# Mutating a minibinder against FliJ

The target was the flagellar protein FliJ from Halieaceae, a member of a family involved in exporting the building blocks of the bacterial flagellum.

Target sequence: MKRSDRLKQVAGHMSEERDVASRKLVELRAEMDQAEQQLQGLKQYLASYQAELEQIQQEGVSSARLQNYTAFLGQLHEALQQQERKTRNARLMFERQMDVWYQARTHVRAVEKAADRRAVVELHSADKSEQRLQDDLSLYRLAAAKR

Starting binder sequence: SSDEQDLKDFRDQMKTLAEIGLQINKEWAKKARKNILDGFKKQDPKLAEKFKKIYEEAMKELE

Predicted complex (target, then binder):
């Protein structure tokens, strides 16, 4: 097997690894987008709840009911913190996978270029051998004709 | 009545916390529900006792 053929086999395998990384990247992007959507929904819910609490306070509310609303608001803020961590982690996983994919793509391109350069060298070597054979045959035919 | 509104508000809070728990994790939702009930025990123990059945049913459903 020629060196260029071996390099092409390596590039093919690396291309398969790149494609696996690409499919994982699509999955992680979907997870990141979903986490961001959940975060924005929770922010909107919390803002609406806060506005309702402010209205109830203006209308008058017992101390016990105010404390209950405030405790629930505290749990919503805790939920927001949890969702912010989930979203940050999903973004980090996506960014790490972007690096994995980019490295795989770069490696495939490098090996493909090496295979192409080697194939050109191998073709030139074959052409030289063929030219030398044709030159030898021509000299033989010339010699025979004199005879 | 006032008790009926308080029971409805508590039931709604348990439902909301379960929905958020499905997005985040169930252990957070269990902790949040307990924190709210414990807060009622301090502020209004009589009312907290009325919530206990709702709380226990909600915790079973989240399991």
């Amino acid at each position: 097997m020629k060196r260029s053929d071996r390099l092409k086999q390596v590039a093919g395998h690396m291309s398969e690894e790149r494609d696996v990384a690409s499919r994982k990247l699509v999955e992680l992007r979907a997870e990141m987008d979903q986490a961001e959507q959940q975060l924005q929904g929770l922010k909107q819910y919390l803002a609406s709840y806060q506005a309702e609490l402010e209205q109830i306070q203006q209308e008058g509310v017992s101390s016990a009911r105010l404390q209950n609303y405030t405790a629930f608001l505290g749990q919503l803020h805790e939920a927001l913190q949890q969702q912010e961590r989930k979203t940050r982690n999903a973004r980090l996983m996506f960014e790490r996978q972007m690096d994995v994919w980019y490295q795989a793509r770069t490696h495939v391109r490098a090996v493909e270029k090496a295979a192409d350069r080697r194939a050109v060298v191998e073709l030139h070597s074959a052409d030289k051998s063929e030219q030398r054979l044709q030159d030898d045959l021509s000299l033989y035919r010339l010699a025979a004709a004199k005879r | 009545s006032s008790d009926e509104q308080d029971l409805k508000d508590f039931r709604d809070q348990m439902k909301t916390l379960a929905e958020i728990g499905l997005q985040i994790n169930k252990e957070w939702a269990k902790k949040a529900r307990k924190n709210i009930l414990d807060g009622f025990k301090k502020q209004d123990p009589k009312l907290a006792e009325k919530f206990k059945k709702i709380y226990e049913e909600a915790m079973k459903e989240l399991e």

The site lay on two helical stretches of the target, from Q38 to Y49 and from A64 to K86. It combined aromatic and aliphatic side chains, including L42, Y45, Y69, F72 and A79, with polar ones such as R65, Q67, N68, Q75 and Q82. The binder, a helical protein of 63 residues, met this surface with its first two helices.

All structures and outcomes here were computed, and none was measured at the bench. Each variant was made from the running best, initially the starting design, and compared with it. Mutations always refer to the binder.

## Variant 1: L17Y

L17Y was predicted to be strongly deleterious. In the starting design, L17 on the binder's first helix rested against target F72. With tyrosine there, no reliable binding arrangement emerged. The larger, hydroxyl-bearing ring may have fitted poorly in a hydrophobic space suited to leucine, and the mutation was discarded.

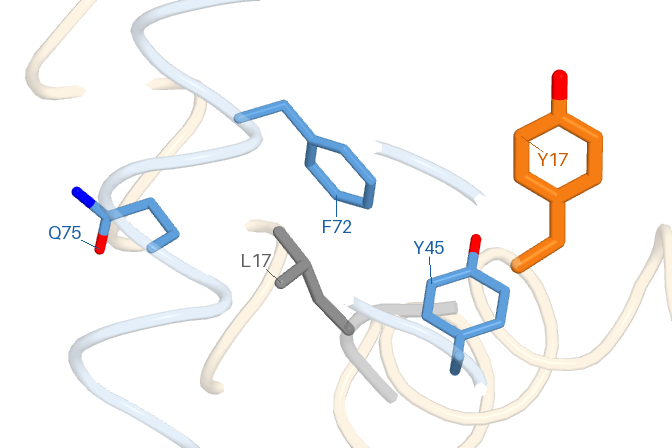
L17Y laid onto the earlier design's pose, with the old side chain in gray, the new one in orange and target residues Y45, F72 and Q75 in blue. In every panel, a dashed line is a polar contact in that particular model; the text counts only contacts that most of the models share.

## Variant 2: F40H

F40H, on the second helix, was predicted to be beneficial. Phenylalanine had simply leaned on target N68, whereas histidine kept that contact and added a hydrogen bond to the same residue. A flat ring with polar nitrogens probably suited the asparagine amide better than a hydrocarbon ring did. This variant became the running best.

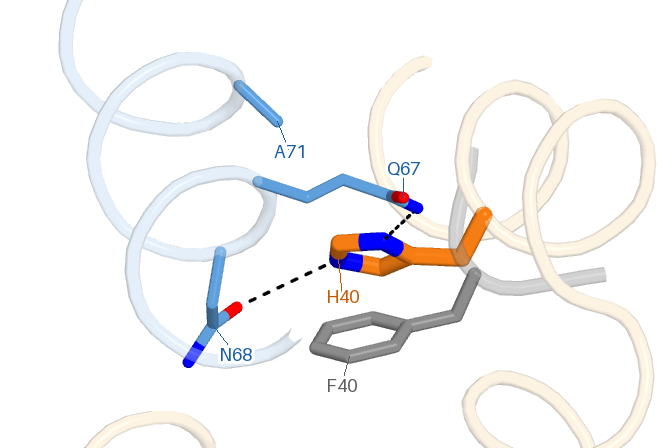
F40H beside target Q67, N68 and A71.

## Variant 3: L47F

The prediction for L47F was deleterious. Position 47, on the third helix, had no persistent contact with the target as either leucine or phenylalanine. Elsewhere, binder T16 gained a hydrogen bond to target Y45, so the contacts did not explain the setback. Leucine was retained.

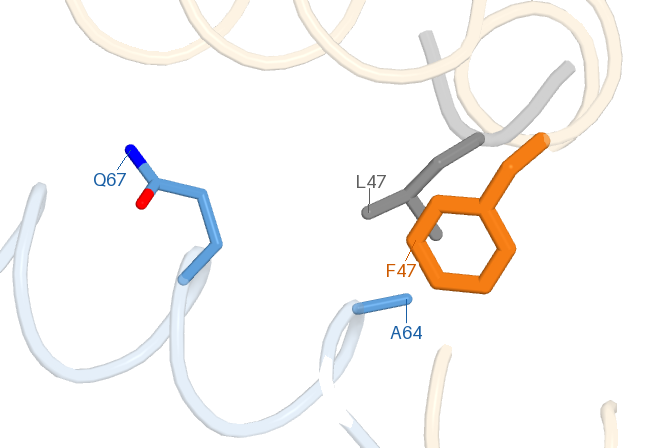
L47F with target A64 and Q67.

## Variant 4: W28L

W28L was predicted to be deleterious. Tryptophan on the second helix had lain against target A79 and Q82, and leucine reached the same residues. A branched aliphatic side chain may have covered this patch less well than a flat aromatic one. The running best kept W28.

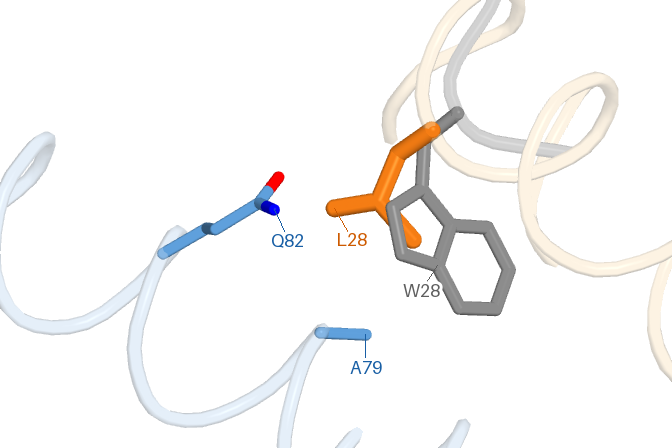
W28L near target A79 and Q82, with the old binder laid onto the new pose.

## Variant 5: A32V

A32V was also predicted to be deleterious. Both alanine and valine touched target Q75 from the second helix, so the added bulk brought no new partner. Valine branches close to the backbone and favors helices less than alanine does, and either crowding or helix strain could have been responsible. Alanine stayed.

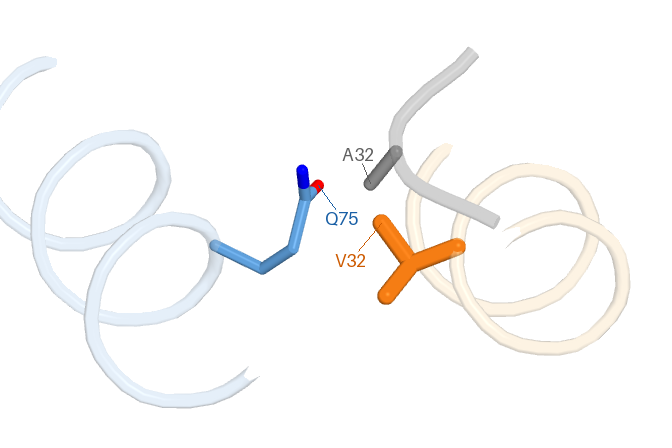
A32V next to target Q75.

## Variant 6: I24N

For I24N, the predicted effect was strongly deleterious. Isoleucine on the first helix had nestled against target A79 and Q82. Asparagine lost that packing and only grazed target Q38, L42, Q83 and K86. A short polar amide was probably a poor substitute for a hydrocarbon side chain over the methyl group of A79, and the mutation was dropped.

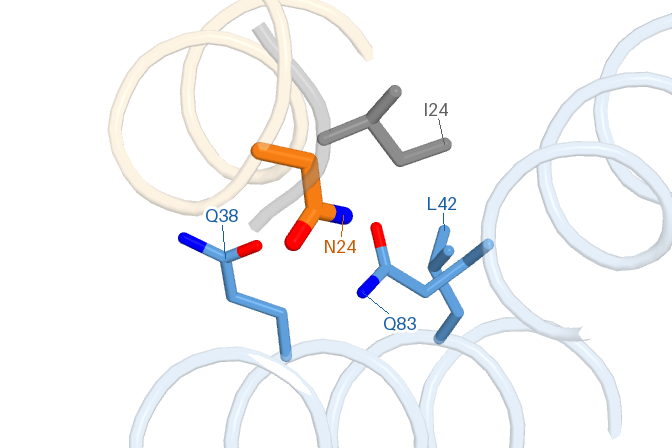
I24N with target Q38, L42 and Q83, showing the old binder laid onto the new pose.

## Variant 7: L17F, Q43E and F51V

Together, L17F, Q43E and F51V were predicted to be deleterious. Binder F17 kept leucine's contact with target F72 and also reached Q75. On the second helix, the charged E43 lost glutamine's contact with target Q67, while position 51 on the third helix had no lasting target contact before or after.

Binder D12 and T16 gained hydrogen bonds to target Y49, but binder I36 came away from target F72, and binder H40 no longer packed against target N68. A looser fit along the second helix may have outweighed the gains, although no single mutation could be blamed. None was kept.

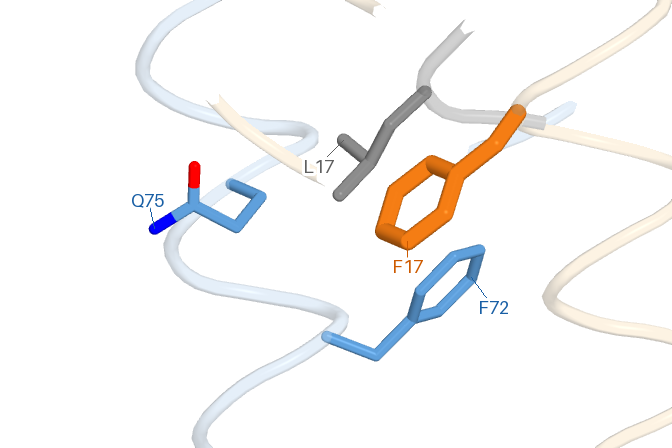
L17F beside target F72 and Q75.

## Variant 8: H40L

H40L was predicted to be deleterious. Histidine had both touched target N68 and hydrogen-bonded to it, whereas leucine, whose side chain cannot form such a bond, made no regular target contact. Binder A32 also lost target Q75, though binder I24 gained target Y45. As with variant 2, the result suggested that a polar ring suited position 40, and H40 remained.

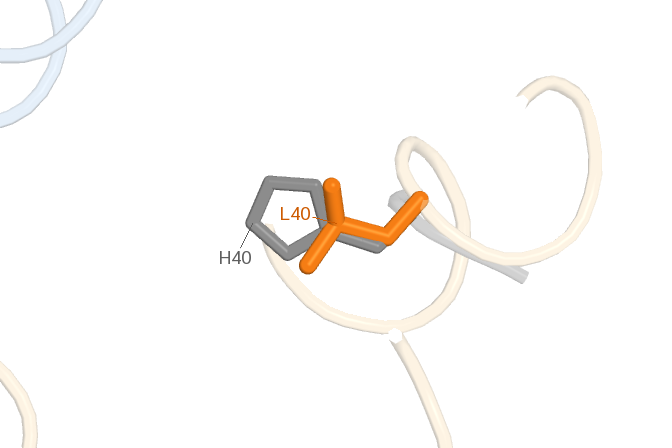
H40L, with the old binder laid onto the new pose and no target residue close enough to draw.

## Variant 9: L47Y

L47Y was predicted to be neutral. Like leucine, tyrosine at this third-helix position formed no consistent contact with the target. The contacts gave no reason why tyrosine was tolerated when phenylalanine had not been. The running best was unchanged.

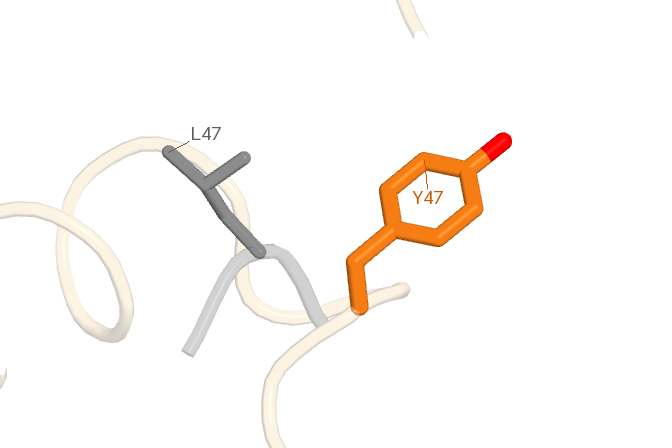
L47Y, with the old binder laid onto the new pose and no target residue within drawing range.

## Variant 10: Q13M

A beneficial effect was predicted for Q13M. In the running best, glutamine on the first helix had hydrogen-bonded to target Y49 and touched F72. Methionine gave up the hydrogen bond but settled against target N68, Y69 and F72. Meanwhile, binder T16 took over at target Y49, both bonding to it and packing against it.

A flexible, nonpolar side chain probably fitted among the aromatic rings better than an amide did. The variant became the running best, now carrying Q13M and F40H.

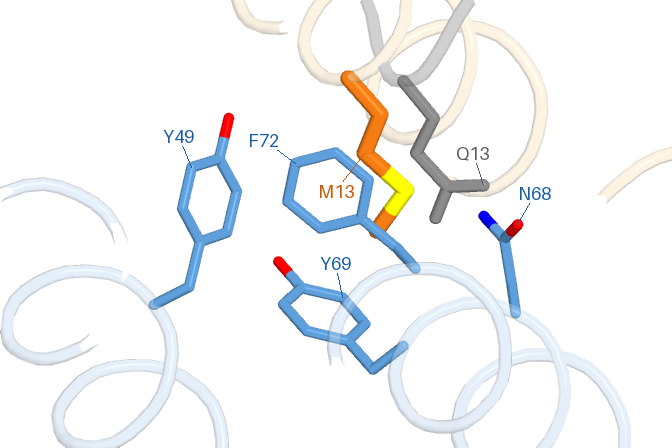
Q13M among target Y49, N68, Y69 and F72.

## Variant 11: I20F, W28F and Q43N

The combination of I20F, W28F and Q43N was predicted to be beneficial. On the first helix, F20 retained isoleucine's contacts with target L42 and Y45 and extended to G41, where the absence of a side chain may have left room for a ring. Binder W28 had been lying against target Q75 and A79, and the smaller F28 instead covered E78, A79 and Q82. Binder N43 kept glutamine's contact with target Q67 and added hydrogen bonds to Q67 and N68, a natural pairing of amides.

The start of the first helix also rearranged. Target R65 gained a backbone hydrogen bond with binder S2, and its salt bridge passed from binder D9 to D6. Binder D9 bonded to target Y69, while binder T16 let go of target Y49. The benefit could not be divided among the mutations from this variant alone, and all three entered the running best.

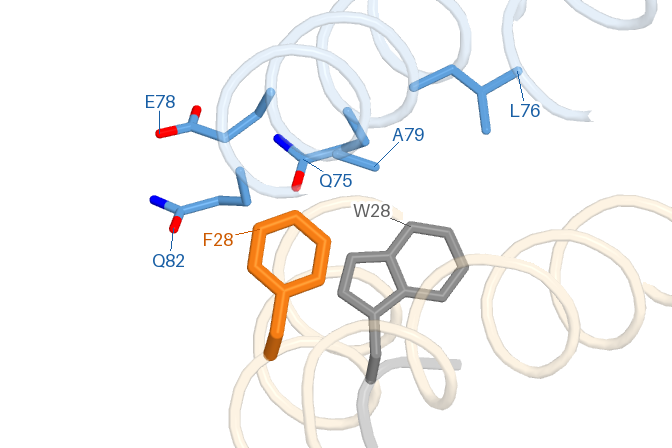
W28F with target Q75, L76, E78, A79 and Q82.

## Variant 12: A18V, F28W and E61A

A18V, F28W and E61A were jointly predicted to be strongly deleterious, and no dependable complex was obtained. Binder A18 on the first helix and E61 on the third had made no lasting target contacts, whereas F28 had covered target E78, A79 and Q82. Only F28W directly altered a contact residue, but the others could have affected the binder's fold. All three were discarded.

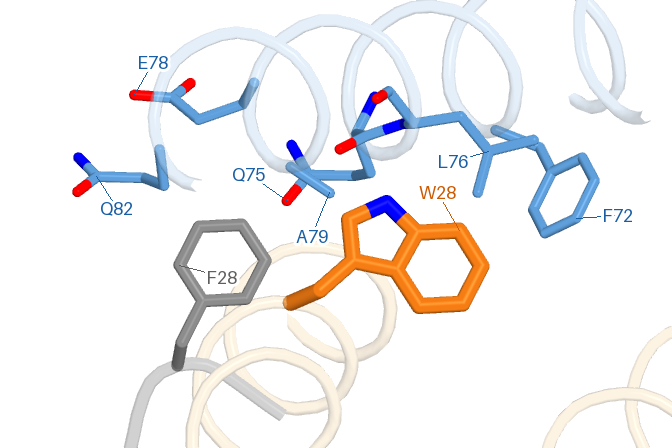
F28W laid onto the earlier design's pose, with target F72, Q75, L76, E78, A79 and Q82.

## Variant 13: M13Y, I24L and A32L

The prediction for M13Y, I24L and A32L together was strongly deleterious, with no trustworthy placement of the binder. Previously, binder M13 had touched target Y69 and F72, binder I24 had met target A79 and Q82, and binder A32 had faced target Q75. The mutations enlarged or reshaped each of these side chains, so a poor steric fit was plausible, but its source could not be located. The running best stood.

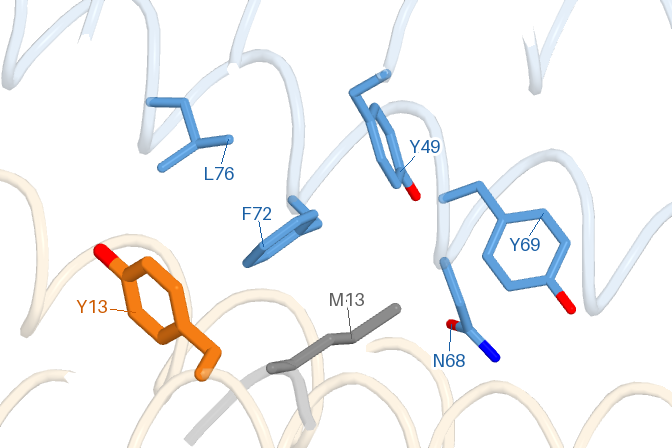
M13Y laid onto the earlier design's pose, with target Y49, N68, Y69, F72 and L76.

## Variant 14: F28W

On its own, F28W was predicted to be strongly deleterious. Tryptophan kept target A79 and Q82 but lost phenylalanine's contact with E78. Farther away, binder S2 and D6 released target R65, and binder D9 traded its hydrogen bond to target Y69 for a salt bridge with R65. Binder F20 gained target L76, and binder H40 bonded to target Q67.

The larger ring may have changed how the whole binder sat. This reversion showed that phenylalanine was preferred in the presence of F20 and N43, and it could account for much of the outcome of variant 12. F28 was retained.

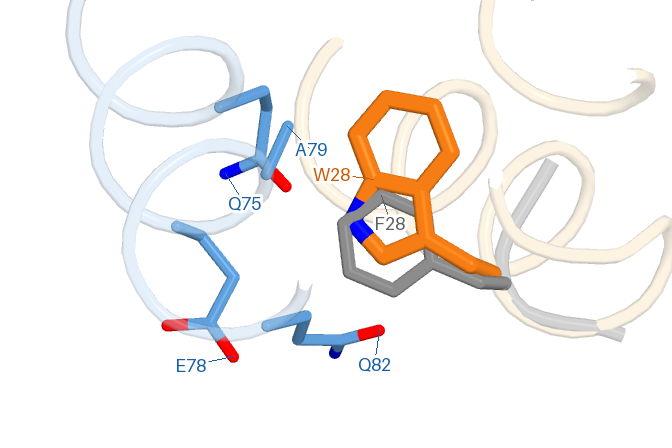
F28W beside target Q75, E78, A79 and Q82.

## Variant 15: G39T

G39T was predicted to be strongly deleterious. Glycine on the second helix had only brushed target N68, yet with threonine the binder found no convincing position. A branched side chain may have obstructed the close approach of this helix, on which the neighboring H40 and N43 made their hydrogen bonds. Glycine stayed.

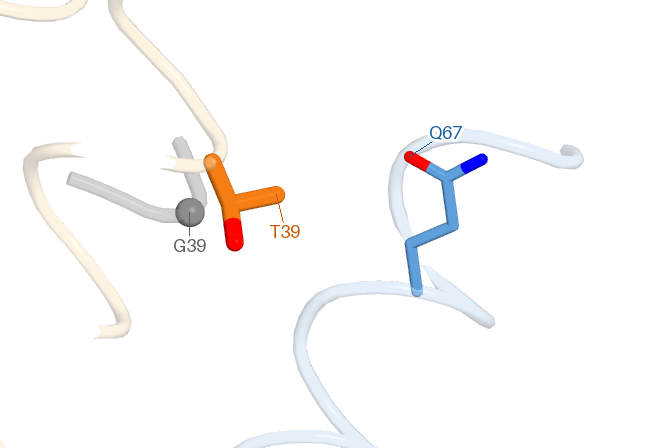
G39T near target Q67.

## Variant 16: D9N, L17F and F20M

Combining D9N, L17F and F20M on the first helix was predicted to be strongly deleterious and left no reliable complex to inspect. D9N removed the charge from a residue that had touched and hydrogen-bonded to target Y69. L17F added bulk beside target F72, and F20M removed the ring that had covered target G41, L42 and Y45. Any of these could have contributed, and none was carried forward.

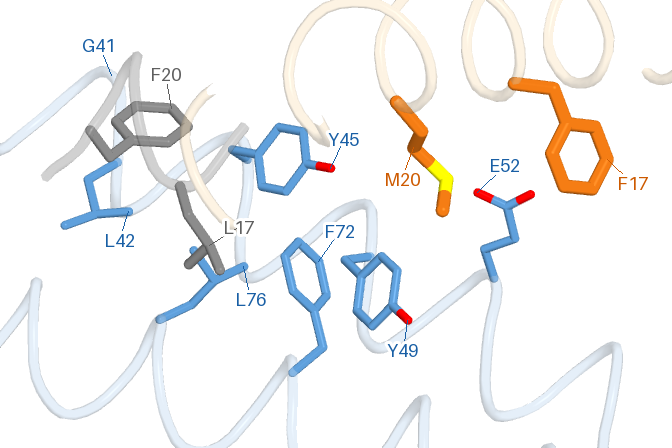
F20M and L17F laid onto the earlier design's pose, with target G41, L42, Y45, Y49, E52, F72 and L76.

## Variant 17: L17F, F20Y and H40F

L17F, F20Y and H40F were likewise predicted to be strongly deleterious as a set, and the binder's placement was uncertain. Position 17 again grew beside target F72, position 20 acquired a hydroxyl near target G41, L42 and Y45, and position 40 lost the ring nitrogens that could bond to target N68. H40F undid the beneficial mutation of variant 2, but its share in this outcome was unknown. The set was rejected.

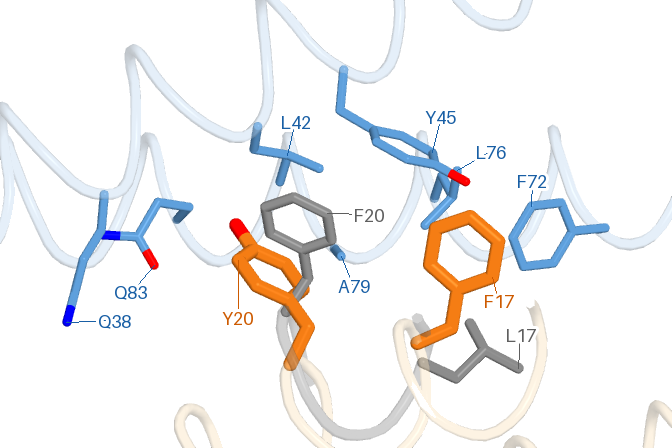
F20Y and L17F laid onto the earlier design's pose, with target Q38, L42, Y45, F72, L76, A79 and Q83.

## Variant 18: Q23K

For Q23K, the prediction was strongly deleterious. Glutamine on the first helix had lain against target Q38 and formed a backbone hydrogen bond with target K86. Lysine held neither contact, and the binder shifted. Binder S2 and D6 lost target R65, and binder D9 gave up its bond to target Y69 and leaned on R65, while binder F20 gained target F72 and L76. Repulsion between the new lysine and target K86 may have driven the move. Glutamine was kept.

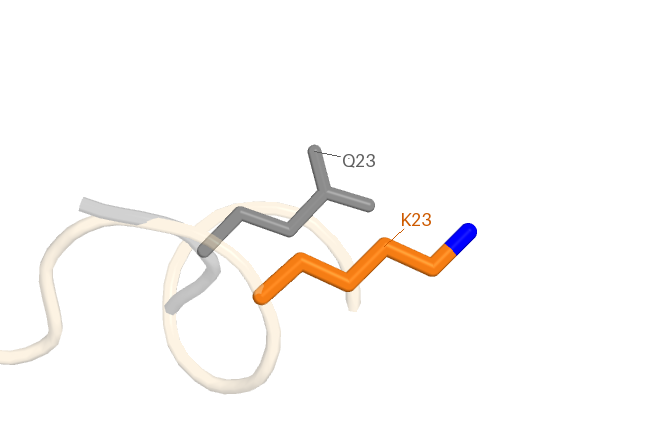
Q23K, with the old binder laid onto the new pose and no target residue near enough to show.

## The final design

The best design overall was variant 11, which carried Q13M, I20F, W28F, F40H and Q43N. Together, these mutations were predicted to be strongly beneficial relative to the starting design, and the interface was modelled with confidence.

Final binder sequence: SSDEQDLKDFRDMMKTLAEFGLQINKEFAKKARKNILDGHKKNDPKLAEKFKKIYEEAMKELE

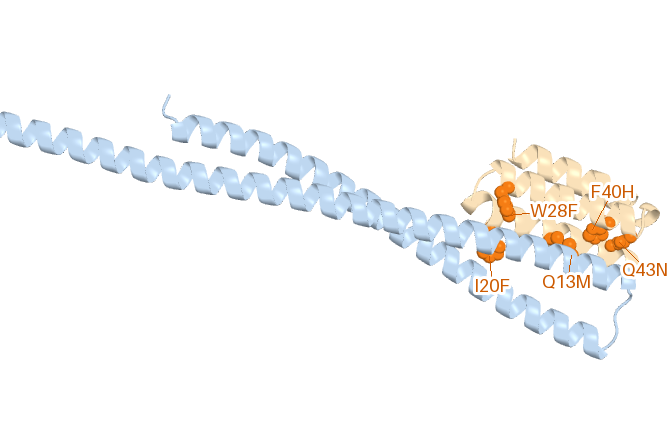
The whole final complex, with the target in pale blue, the binder in pale orange and side chains that differ from the start as orange spheres.

## What this target wants from a binder

The predictions favored a closely fitted hydrophobic center. Binder M13, T16, L17 and I36 surrounded target F72, with flexible methionine preferred to glutamine at 13. Binder F20 covered target G41, L42 and Y45, although its contribution was never isolated. Near target A79 and Q82, the favored side chains were a hydrophobic isoleucine at binder position 24 and a medium-sized aromatic, phenylalanine, at 28.

Around this center, the predictions favored matched polar groups. Histidine at binder position 40 paired with target N68, and asparagine at 43, introduced only in combination, bonded to target Q67 and N68. Binder S2 and D6 engaged target R65, binder D9 bonded to target Y69, and the uncharged binder Q23 met target Q38 and K86.

The predictions argued against extra bulk at binder positions 32 and 39, where alanine and glycine were preferred, and against aromatic rings at 17, though phenylalanine there was tried only alongside other mutations. They also disfavored asparagine at 24, lysine at 23, purely hydrophobic side chains at 40, and leucine or, in the final setting, tryptophan at 28. The third helix made no steady target contacts, and no variant that altered it was predicted to be beneficial.